An antibody Fv against a Halothiobacillus HEAT domain protein

The target was a HEAT domain containing protein from Halothiobacillus. Its binding site lay near the amino terminus, where loops rich in cysteine and histidine adjoined a helical surface.

Target sequence: MAATFFCPQCFTKVAESTEICPHCHTNIKQYLHHVPYVTRLIHALGHPESEARMSATIALAGLAAPEAVKPLLDLIAQWPSDVVQGTQAIDALMQINTKEARQGIDTISKTHPSAVIRHVAERALSRLLEG

Starting Fv: VH: QVQLVQSGAEVKKPGASVKVSCKASGYTLSLYNMSWVRQAPGQGLEWMGVIAVGGSTSYAQKLQGRVTMTTDTSTSTAYMELRSLRSDDTAVYYCARLYRTWLDVWGQGTTVTVSS VL: DIQMTQSPSSLSASVGDRVTITCRASEDIDTYLSWYQQKPGKAPKLLIYAADNLQTGVPSRFSGSGSGTDFTLTISSLQPEDFATYYCQQSGTLSTFGQGTKLEIK

Modelled complex:
């Protein structure tokens, strides 16, 4: 099976050899060169394919990027029924572990529409407080 | 608050050039594509072109050869220059941020009047 | 260039009516279509992106549908503030706008 390639700016499918995206006109090599990796990962949290959002979430967790906190909280809210993605996003927030991340997890534990996600957030808070 | 603020109205004679500025605030201009759109009096929207991250441009075929789009990252300002003006270039000119494939933030518009 | 044809060019409707505006592309543009609202003297405002996604802050009475060549913007219960001109825009190849649909309240 051939790999699927996406424009890093607009997420349209493109051939691997594509230099300029036909849909958003981005020069793909120049975009990848000029836009910081963390910024590209945060942008990919809006990707239409769940596997791409998942890969971005995992990478952001590994970087422990504080600027990803608000985007990750938004991801959990925008996809309330995707419990696998939500669980991974909470794990990423735990690895970042800023005040804003902990406050966001606390709010999710109380207000998120999925009981599974509320439970995951509650357990995440307990683990952060116990050390 | 993401905002695009454009330069003021211009009156030009046929054959002259106009350069419209578009100052971005609330985001980093050089990390996003910028489109320009114009609207003649009483008419619809006409896409003019786009300047992409890294400086590459694509223009509407009708305007090829007469339009130049640039950015100045040090001042967070995009520019559109239209040369060899004609009376049918009289329009309101908008800059708009291209987010993925749609225009999510628009400037207030710049009126350019071309008359003898 | 891909031609975009809107229908109707204008229409009059009453508050509370269901309004439908259509846009046809001369070529298959998948879902690379957006809808904009423009009030007199103002810049356009994004309503719908990627054919059927509602922009943040846009009332839920607005909806979009379609793919390929035929697209529809629907206002389920017209309000006085919806009095405007509506444009579609394709982004399948470069970009083009439809000619606009002027919505007047009767």
């Amino acid at each position: 099976m051939a790999a699927t390639f996406f424009c890093p700016q607009c997420f349209t499918k493109v051939a691997e050899s594509t230099e300029i995206c036909p849909h958003c006109h981005t020069n793909i090599k120049q975009y990848l060169h000029h836009v910081p990796y963390v910024t590209r990962l945060i942008h990919a949290l809006g990707h239409p394919e769940s596997e791409a959002r998942m890969s971005a979430t995992i990478a952001l967790a590994g970087l422990a990027a504080p600027e990803a906190v608000k985007p990750l909280l938004d991801l959990i809210a925008q996809w309330p029924s995707d419990v696998v993605q939500g669980t991974q996003a909470i794990d990423a927030l735990m690895q970042i572990n800023t005040k804003e991340a902990r406050q966001g997890i606390d709010t999710i534990s109380k207000t998120h529409p999925s009981a599974v996600i509320r439970h995951v957030a509650e357990r995440a808070l307990s683990r952060l407080l116990e050390g | 608050q993401v905002q695009l603020v454009q330069s003021g109205a211009e009156v030009k004679k046929p054959g002259a050039s106009v350069k419209v500025s578009c100052k971005a605030s609330g985001y980093t201009l050089s990390l996003y594509n910028m489109s320009w759109v114009r609207q003649a009096p009483g008419q619809g929207l006409e896409w003019m072109g786009v300047i992409a991250v890294g400086g590459s441009t694509s223009y509407a075929q009708k305007l090829q050869g007469r339009v130049t789009m640039t950015t100045d990252t040090s001042t967070s300002t995009a520019y559109m220059e239209l040369r060899s003006l004609r009376s049918d270039d009289t329009a309101v000119y908008y800059c708009a941020r291209l987010y993925r494939t749609w225009l999510d933030v628009w400037g207030q518009g710049t009126t350019v009047t071309v008359s003898s | 260039d891909i031609q975009m044809t809107q229908s109707p060019s204008s229409l009059s409707a009453s508050v509370g009516d269901r309004v439908t505006i259509t846009c046809r592309a001369s070529e298959d543009i998948d879902t690379y279509l957006s809808w904009y609202q423009q009030k007199p003297g103002k810049a356009p405002k994004l309503l719908i992106y990627a054919a059927d996604n509602l922009q943040t802050g846009v009332p839920s009475r607005f909806s979009g549908s379609g793919s390929g060549t035929d697209f529809t913007l629907t206002i389920s219960s017209l309000q006085p503030e919806d009095f405007a001109t509506y444009y579609c825009q394709q982004s399948g190849t470069l970009s083009t706008f439809g000619q606009g649909t002027k919505l007047e309240i009767k």

All structures and changes in binding described here were computed, and none was measured. Numbering is sequential along each chain. Binder residues are marked VH or VL, and unmarked residues belong to the target. The site spanned loop residues Gln9 to Thr12 and Pro22 to Asn27, together with a partly helical stretch from Gln30 to Pro48. Each step modified the current lead, initially the starting Fv.

The first step was VH R100T, in CDR-H3. The arginine had hydrogen bonded to the backbones of Cys10 and Gly46 and rested against Cys10, Phe11 and Pro48. The swap was predicted to weaken binding. The variant could not be placed reliably on the target, perhaps because threonine was too short to span these residues.

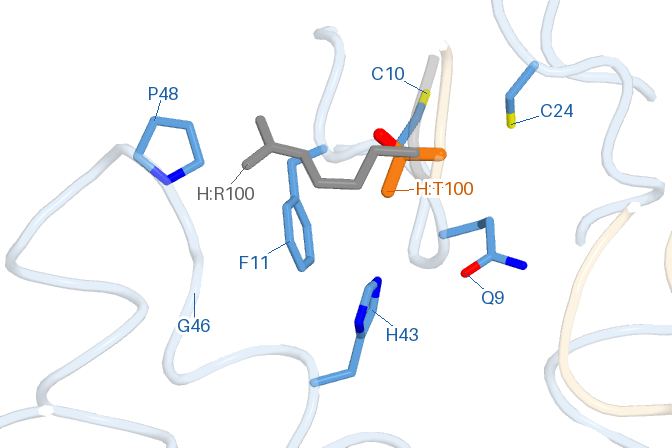
VH R100T overlaid on the earlier pose, with the old side chain gray, the new one orange, and target residues including Cys10, Phe11, Gly46 and Pro48 blue. In every panel, a dashed line is a polar contact in that particular model; the text goes by what most predictions agree on, which may be fewer bonds.

Step 2 combined VH A52G + VL G92Y. The alanine had grazed His25 and Thr26, while the glycine's backbone had hydrogen bonded to His23. The pair gave a predicted gain and became the current lead. VL Tyr92 kept that bond and added packing against His23, and VL Tyr32 exchanged packing on Thr12 for a hydrogen bond. Bonds from VH Arg100 to Gly46 and VL Ser91 to His23 disappeared. An aromatic ring against histidine plausibly helped, although neither swap was tested alone.

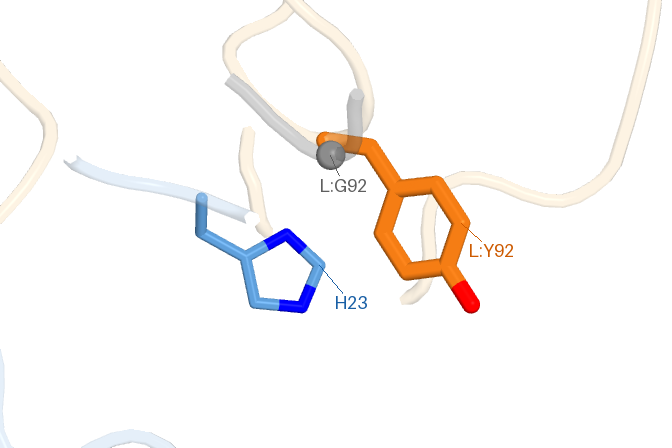
VL G92Y beside target His23.

Step 3, VH R100V, replaced the arginine that still engaged Cys10, Phe11 and Pro48. The predicted loss was large, and no dependable pose emerged. Valine presumably lacked both the reach and the side-chain hydrogen bond donors this position needed.

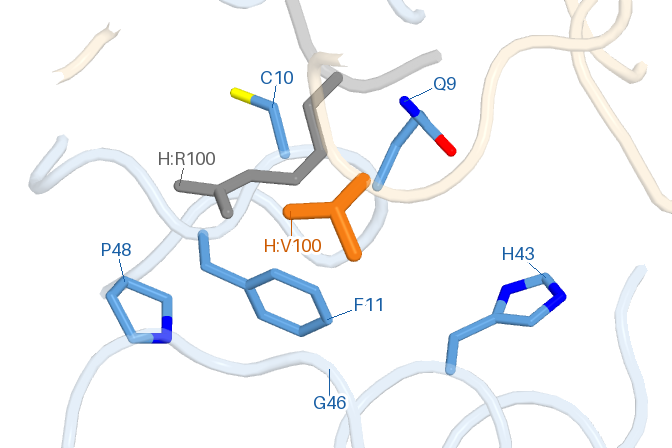
VH R100V among target Cys10, Phe11, Gly46 and Pro48.

In step 4, VL S91D altered a CDR-L3 serine that only brushed His23. The predicted effect was negative. Aspartate made marginal contact with His23 and His25, so its charge may have been partly shielded from water without gaining a partner.

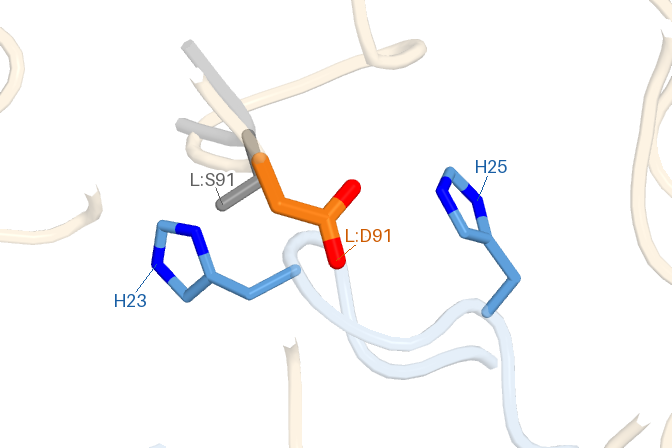
VL S91D near target His23 and His25.

Step 5 introduced VL Y32R in CDR-L1, where tyrosine had bonded to Thr12 and lain against His23. The variant was a poorer predicted binder. Arginine bonded to and packed against Thr12 but left His23. Elsewhere, VH Arg100 regained Gly46, while VH Leu31 lost a backbone hydrogen bond to Gln9. A neutral ring probably suited this spot better than a flexible cation.

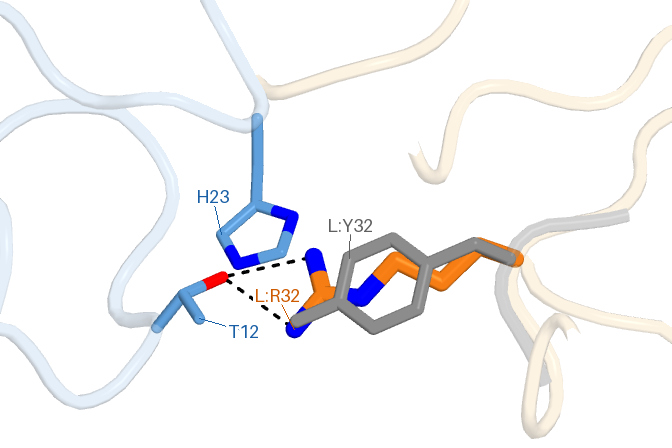
VL Y32R with target Thr12 and His23.

Step 6 paired VH S58K + VH Y99Q. The serine had hydrogen bonded to and packed against His25, and the tyrosine had leaned on His43. Together the swaps were predicted to destabilize the complex. Lysine kept only the packing, and glutamine scarcely reached His43. The contacts of VH Leu31 with Gln9 and VH Leu98 with Cys24 also went, although VL Tyr49 gained a bond to Gln78. Either swap could have been responsible.

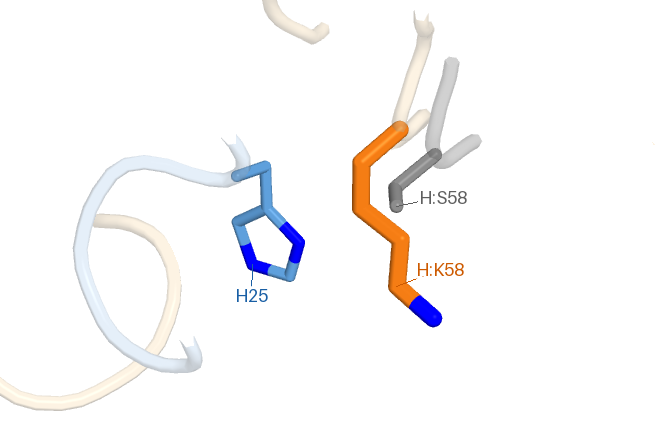
VH S58K beside target His25.

In step 7, VH T101G + VL Y32K replaced a threonine lying against Cys10 and His23 and the tyrosine contacting Thr12 and His23. A predicted loss followed. Glycine only skimmed Gln9 and Cys10, and lysine held Thr12 but not His23. VH Arg100 shifted from Cys10 to the backbones of Ile42 and His43, and Gln9 bonded to VH Asn33 instead of VH Leu31. Thinner packing around Cys10 and His23 was a likely cause.

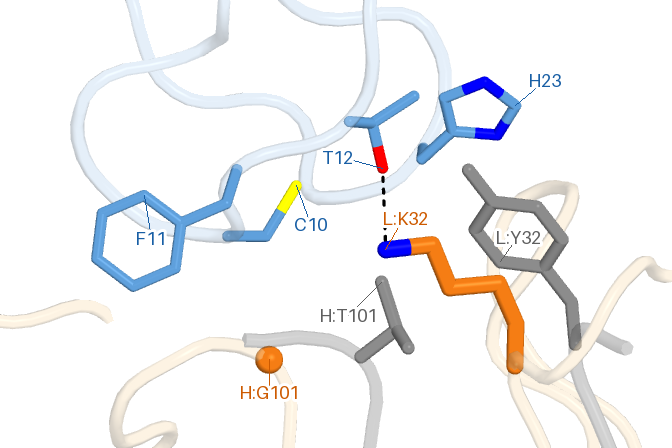
VH T101G + VL Y32K with target Cys10, Phe11, Thr12 and His23.

Step 8 tried VH L98E + VL Y32S, changing the leucine that covered Cys24 and the same tyrosine beside Thr12 and His23. Binding was predicted to weaken sharply, and the binding geometry was left uncertain. A charge in a nonpolar contact and the removal of a ring could both have contributed.

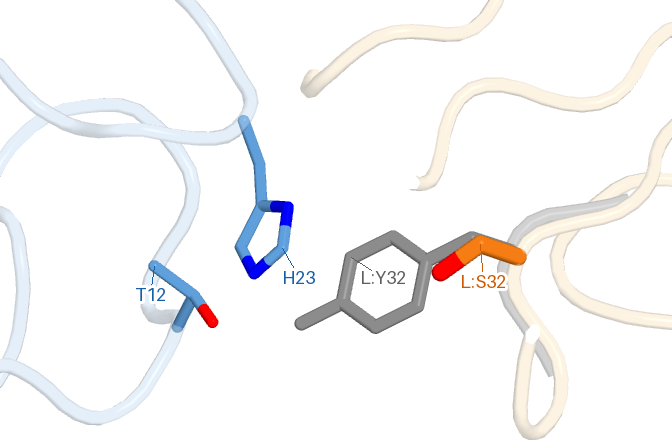
VL Y32S overlaid on the earlier pose near target Thr12 and His23.

Step 9 made VH Y32L + VH V53H. This CDR-H1 tyrosine had lightly touched Gln9 and His43, while the valine had sat against target Tyr31. The predicted effect was strongly negative. With no trustworthy pose the cause remained open, though histidine may have crowded the helix, or the tyrosine may have supported its own loop.

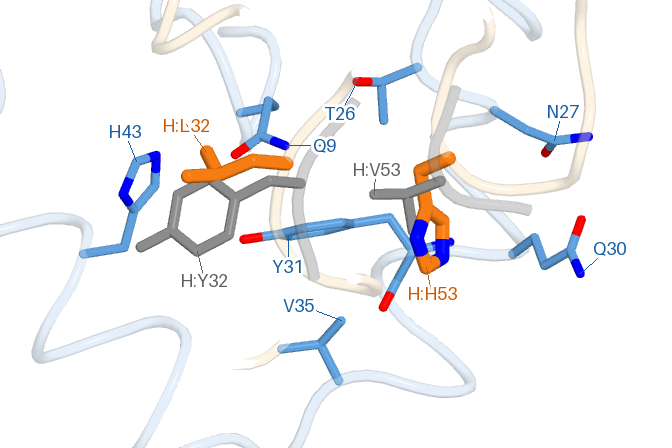
VH Y32L + VH V53H near target Gln9, Tyr31, Val35 and His43.

In step 10, VH R100N + VL Y92F replaced the arginine spanning Cys10, Phe11 and Pro48 and the tyrosine on His23. This was a far poorer predicted binder, with no settled pose. Because phenylalanine preserved the ring, the arginine swap seemed the likelier cause.

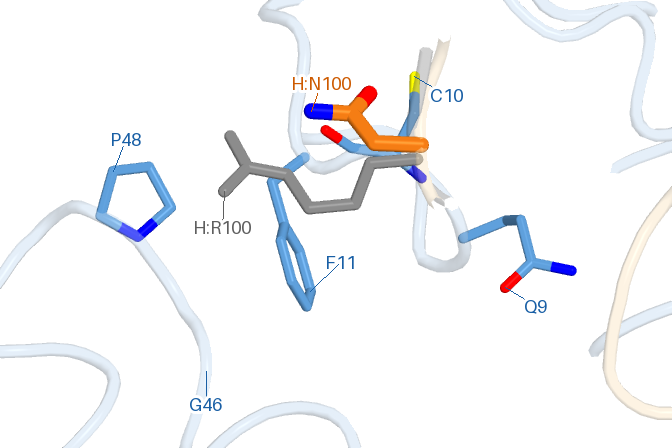
VH R100N overlaid on the earlier pose near target Cys10, Phe11 and Pro48.

Step 11 applied VH R100N alone to that arginine beside Cys10, Phe11 and Pro48. It was predicted to destabilize the complex severely, again leaving the pose unresolved. This swap therefore sufficed for a large loss, suggesting that polarity could not substitute for arginine's length and charge.

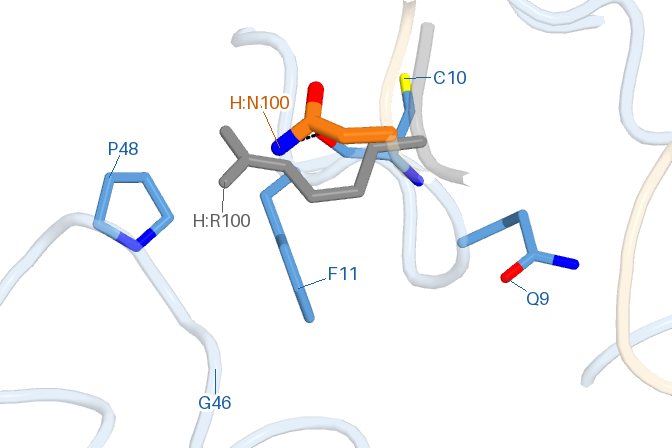
VH R100N with target Gln9, Cys10, Phe11, Gly46 and Pro48.

Step 12 was VH L31F in CDR-H1, where leucine had packed against Val35 and Thr39 and bonded to Gln9 through its backbone. The swap was predicted to strengthen binding and was carried forward. Phenylalanine gave up the Gln9 bond but covered His34, Val35, Pro36 and Thr39, while VH Ser30 and VH Val53 also gained contact with His34. The broader ring probably fitted this largely nonpolar patch more fully.

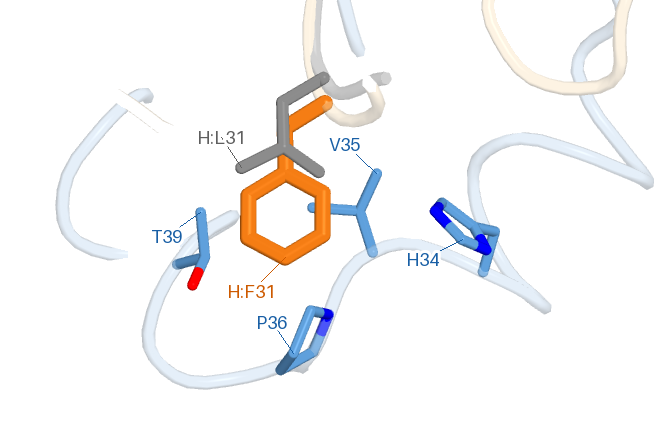
VH L31F against target His34, Val35, Pro36 and Thr39.

Step 13, VH S58D, changed the serine that bonded to and rested on His25. Predicted binding was essentially unchanged, and the current lead stood. Aspartate reproduced both interactions, so its charge apparently added little.

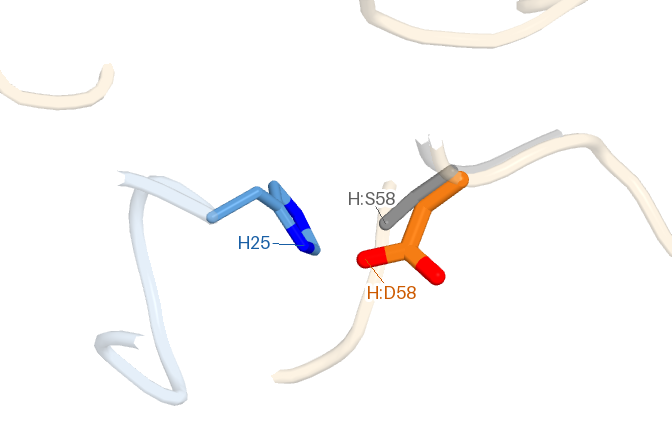
VH S58D beside target His25.

Step 14 tested VH S58D + VL S95K, changing the serine on His25 and a CDR-L3 serine with no persistent target contact. The predicted effect was neutral, and the pair was set aside. Aspartate again held His25, which lysine just reached. VH Ser30 and VH Phe31 lost His34, hinting that those contacts were dispensable.

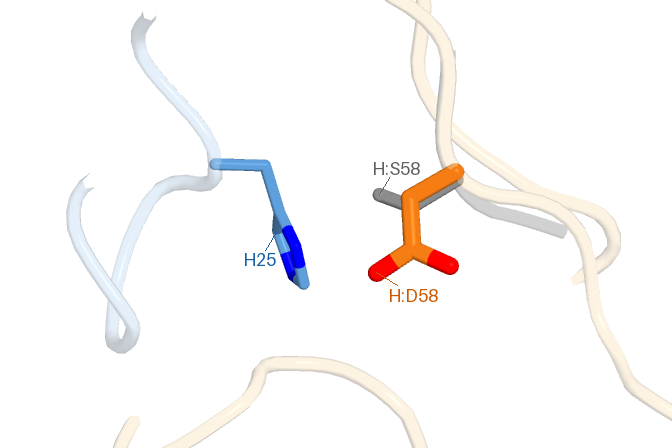
VH S58D from the paired swap, with target His25.

In step 15, VH V50I enlarged a valine that sat against His25. Predicted binding stayed about level, leaving the current lead in place. Isoleucine made the same contact, and its extra carbon seemed to offer little alone.

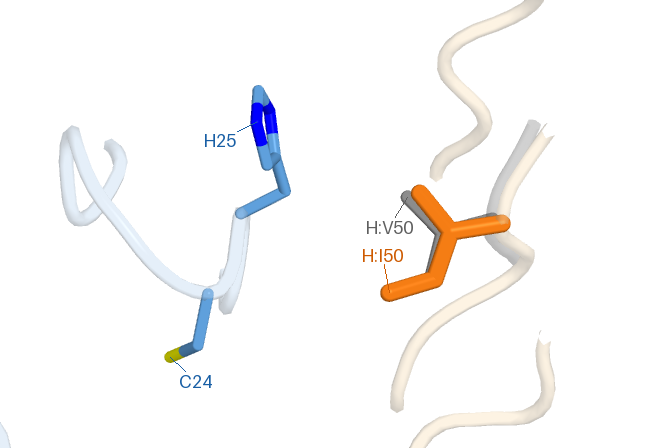
VH V50I near target Cys24 and His25.

Step 16 combined VH S30N + VH Y99M. The serine had bonded to and packed against His34, and the tyrosine had rested on His43. The result was a predicted loss. Asparagine made no lasting contact, VH Phe31 left His34, and methionine only grazed Gln9 and His43. Since the same His34 contacts had gone without penalty in step 14, the missing ring at His43 was the likelier explanation.

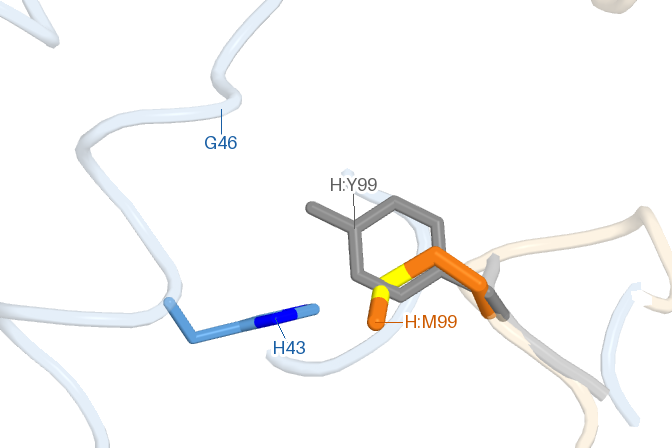
VH Y99M near target His43 and Gly46.

Step 17 joined VH V50I + VL S95K, replacing the valine on His25 and the serine that stood clear of the target. The pair was predicted to stabilize the complex and was kept. Isoleucine stayed against His25, lysine brushed it, and framework VH Trp47 now packed there too. VH Val53 gained Val35 and the VH Arg100 backbone bonded to Gln9, while VH Ser30 and VH Phe31 released His34. Neither swap had helped in its earlier setting, so they may have acted together to reseat the binder around His25.

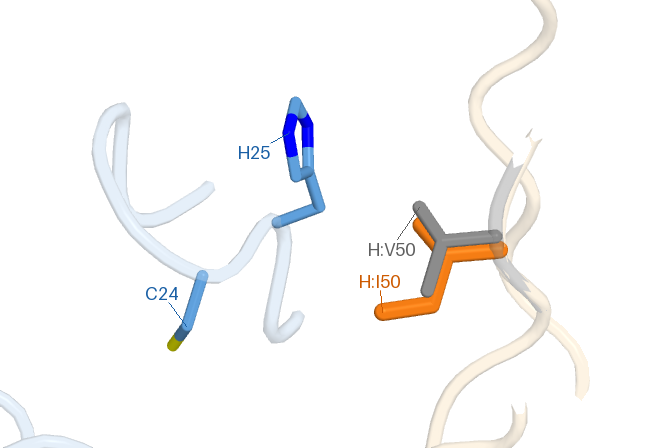
VH V50I from the paired swap, with target Cys24 and His25.

The best design thus carried VH L31F + V50I + A52G and VL G92Y + S95K. It was a far better predicted binder than the starting Fv, with a confidently modelled interface.

Final Fv: VH: QVQLVQSGAEVKKPGASVKVSCKASGYTLSFYNMSWVRQAPGQGLEWMGIIGVGGSTSYAQKLQGRVTMTTDTSTSTAYMELRSLRSDDTAVYYCARLYRTWLDVWGQGTTVTVSS VL: DIQMTQSPSSLSASVGDRVTITCRASEDIDTYLSWYQQKPGKAPKLLIYAADNLQTGVPSRFSGSGSGTDFTLTISSLQPEDFATYYCQQSYTLKTFGQGTKLEIK

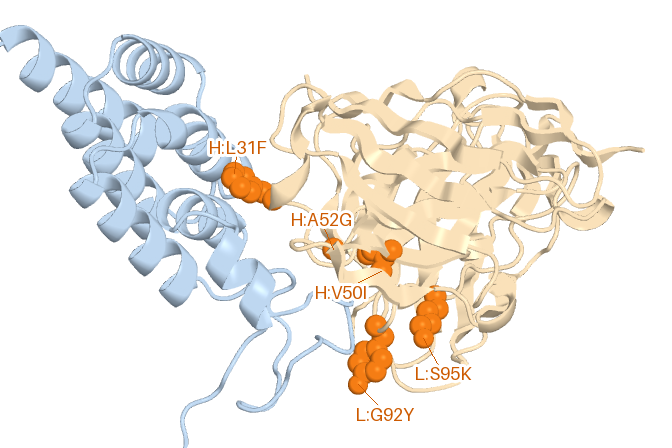
The final complex, with the target pale blue, the binder pale orange and side chains that differ from the start as orange spheres.

Overall, the predictions most clearly favored arginine at VH 100, reaching the backbones of Cys10 and Gly46 while lying against Phe11 and Pro48. They also favored phenylalanine at VH 31, over Val35, Pro36 and Thr39, and tyrosine at VL 32, beside Thr12. Paired swaps gave less direct support to aromatic rings at VL 92 on His23 and VH 99 on His43, and to retaining VH Val53, VH Leu98 and VH Thr101. His25 was best accommodated by VH Ile50 and VH Trp47, with VL Lys95 nearby and a small hydrogen-bonding residue, serine or aspartate, at VH 58. VH Asn33 bonded to Cys24 and Thr26 but was never varied. The predictions disfavored short side chains at VH 100, positive charge at VL 32, aspartate at VL 91 and, less certainly, glutamate at VH 98.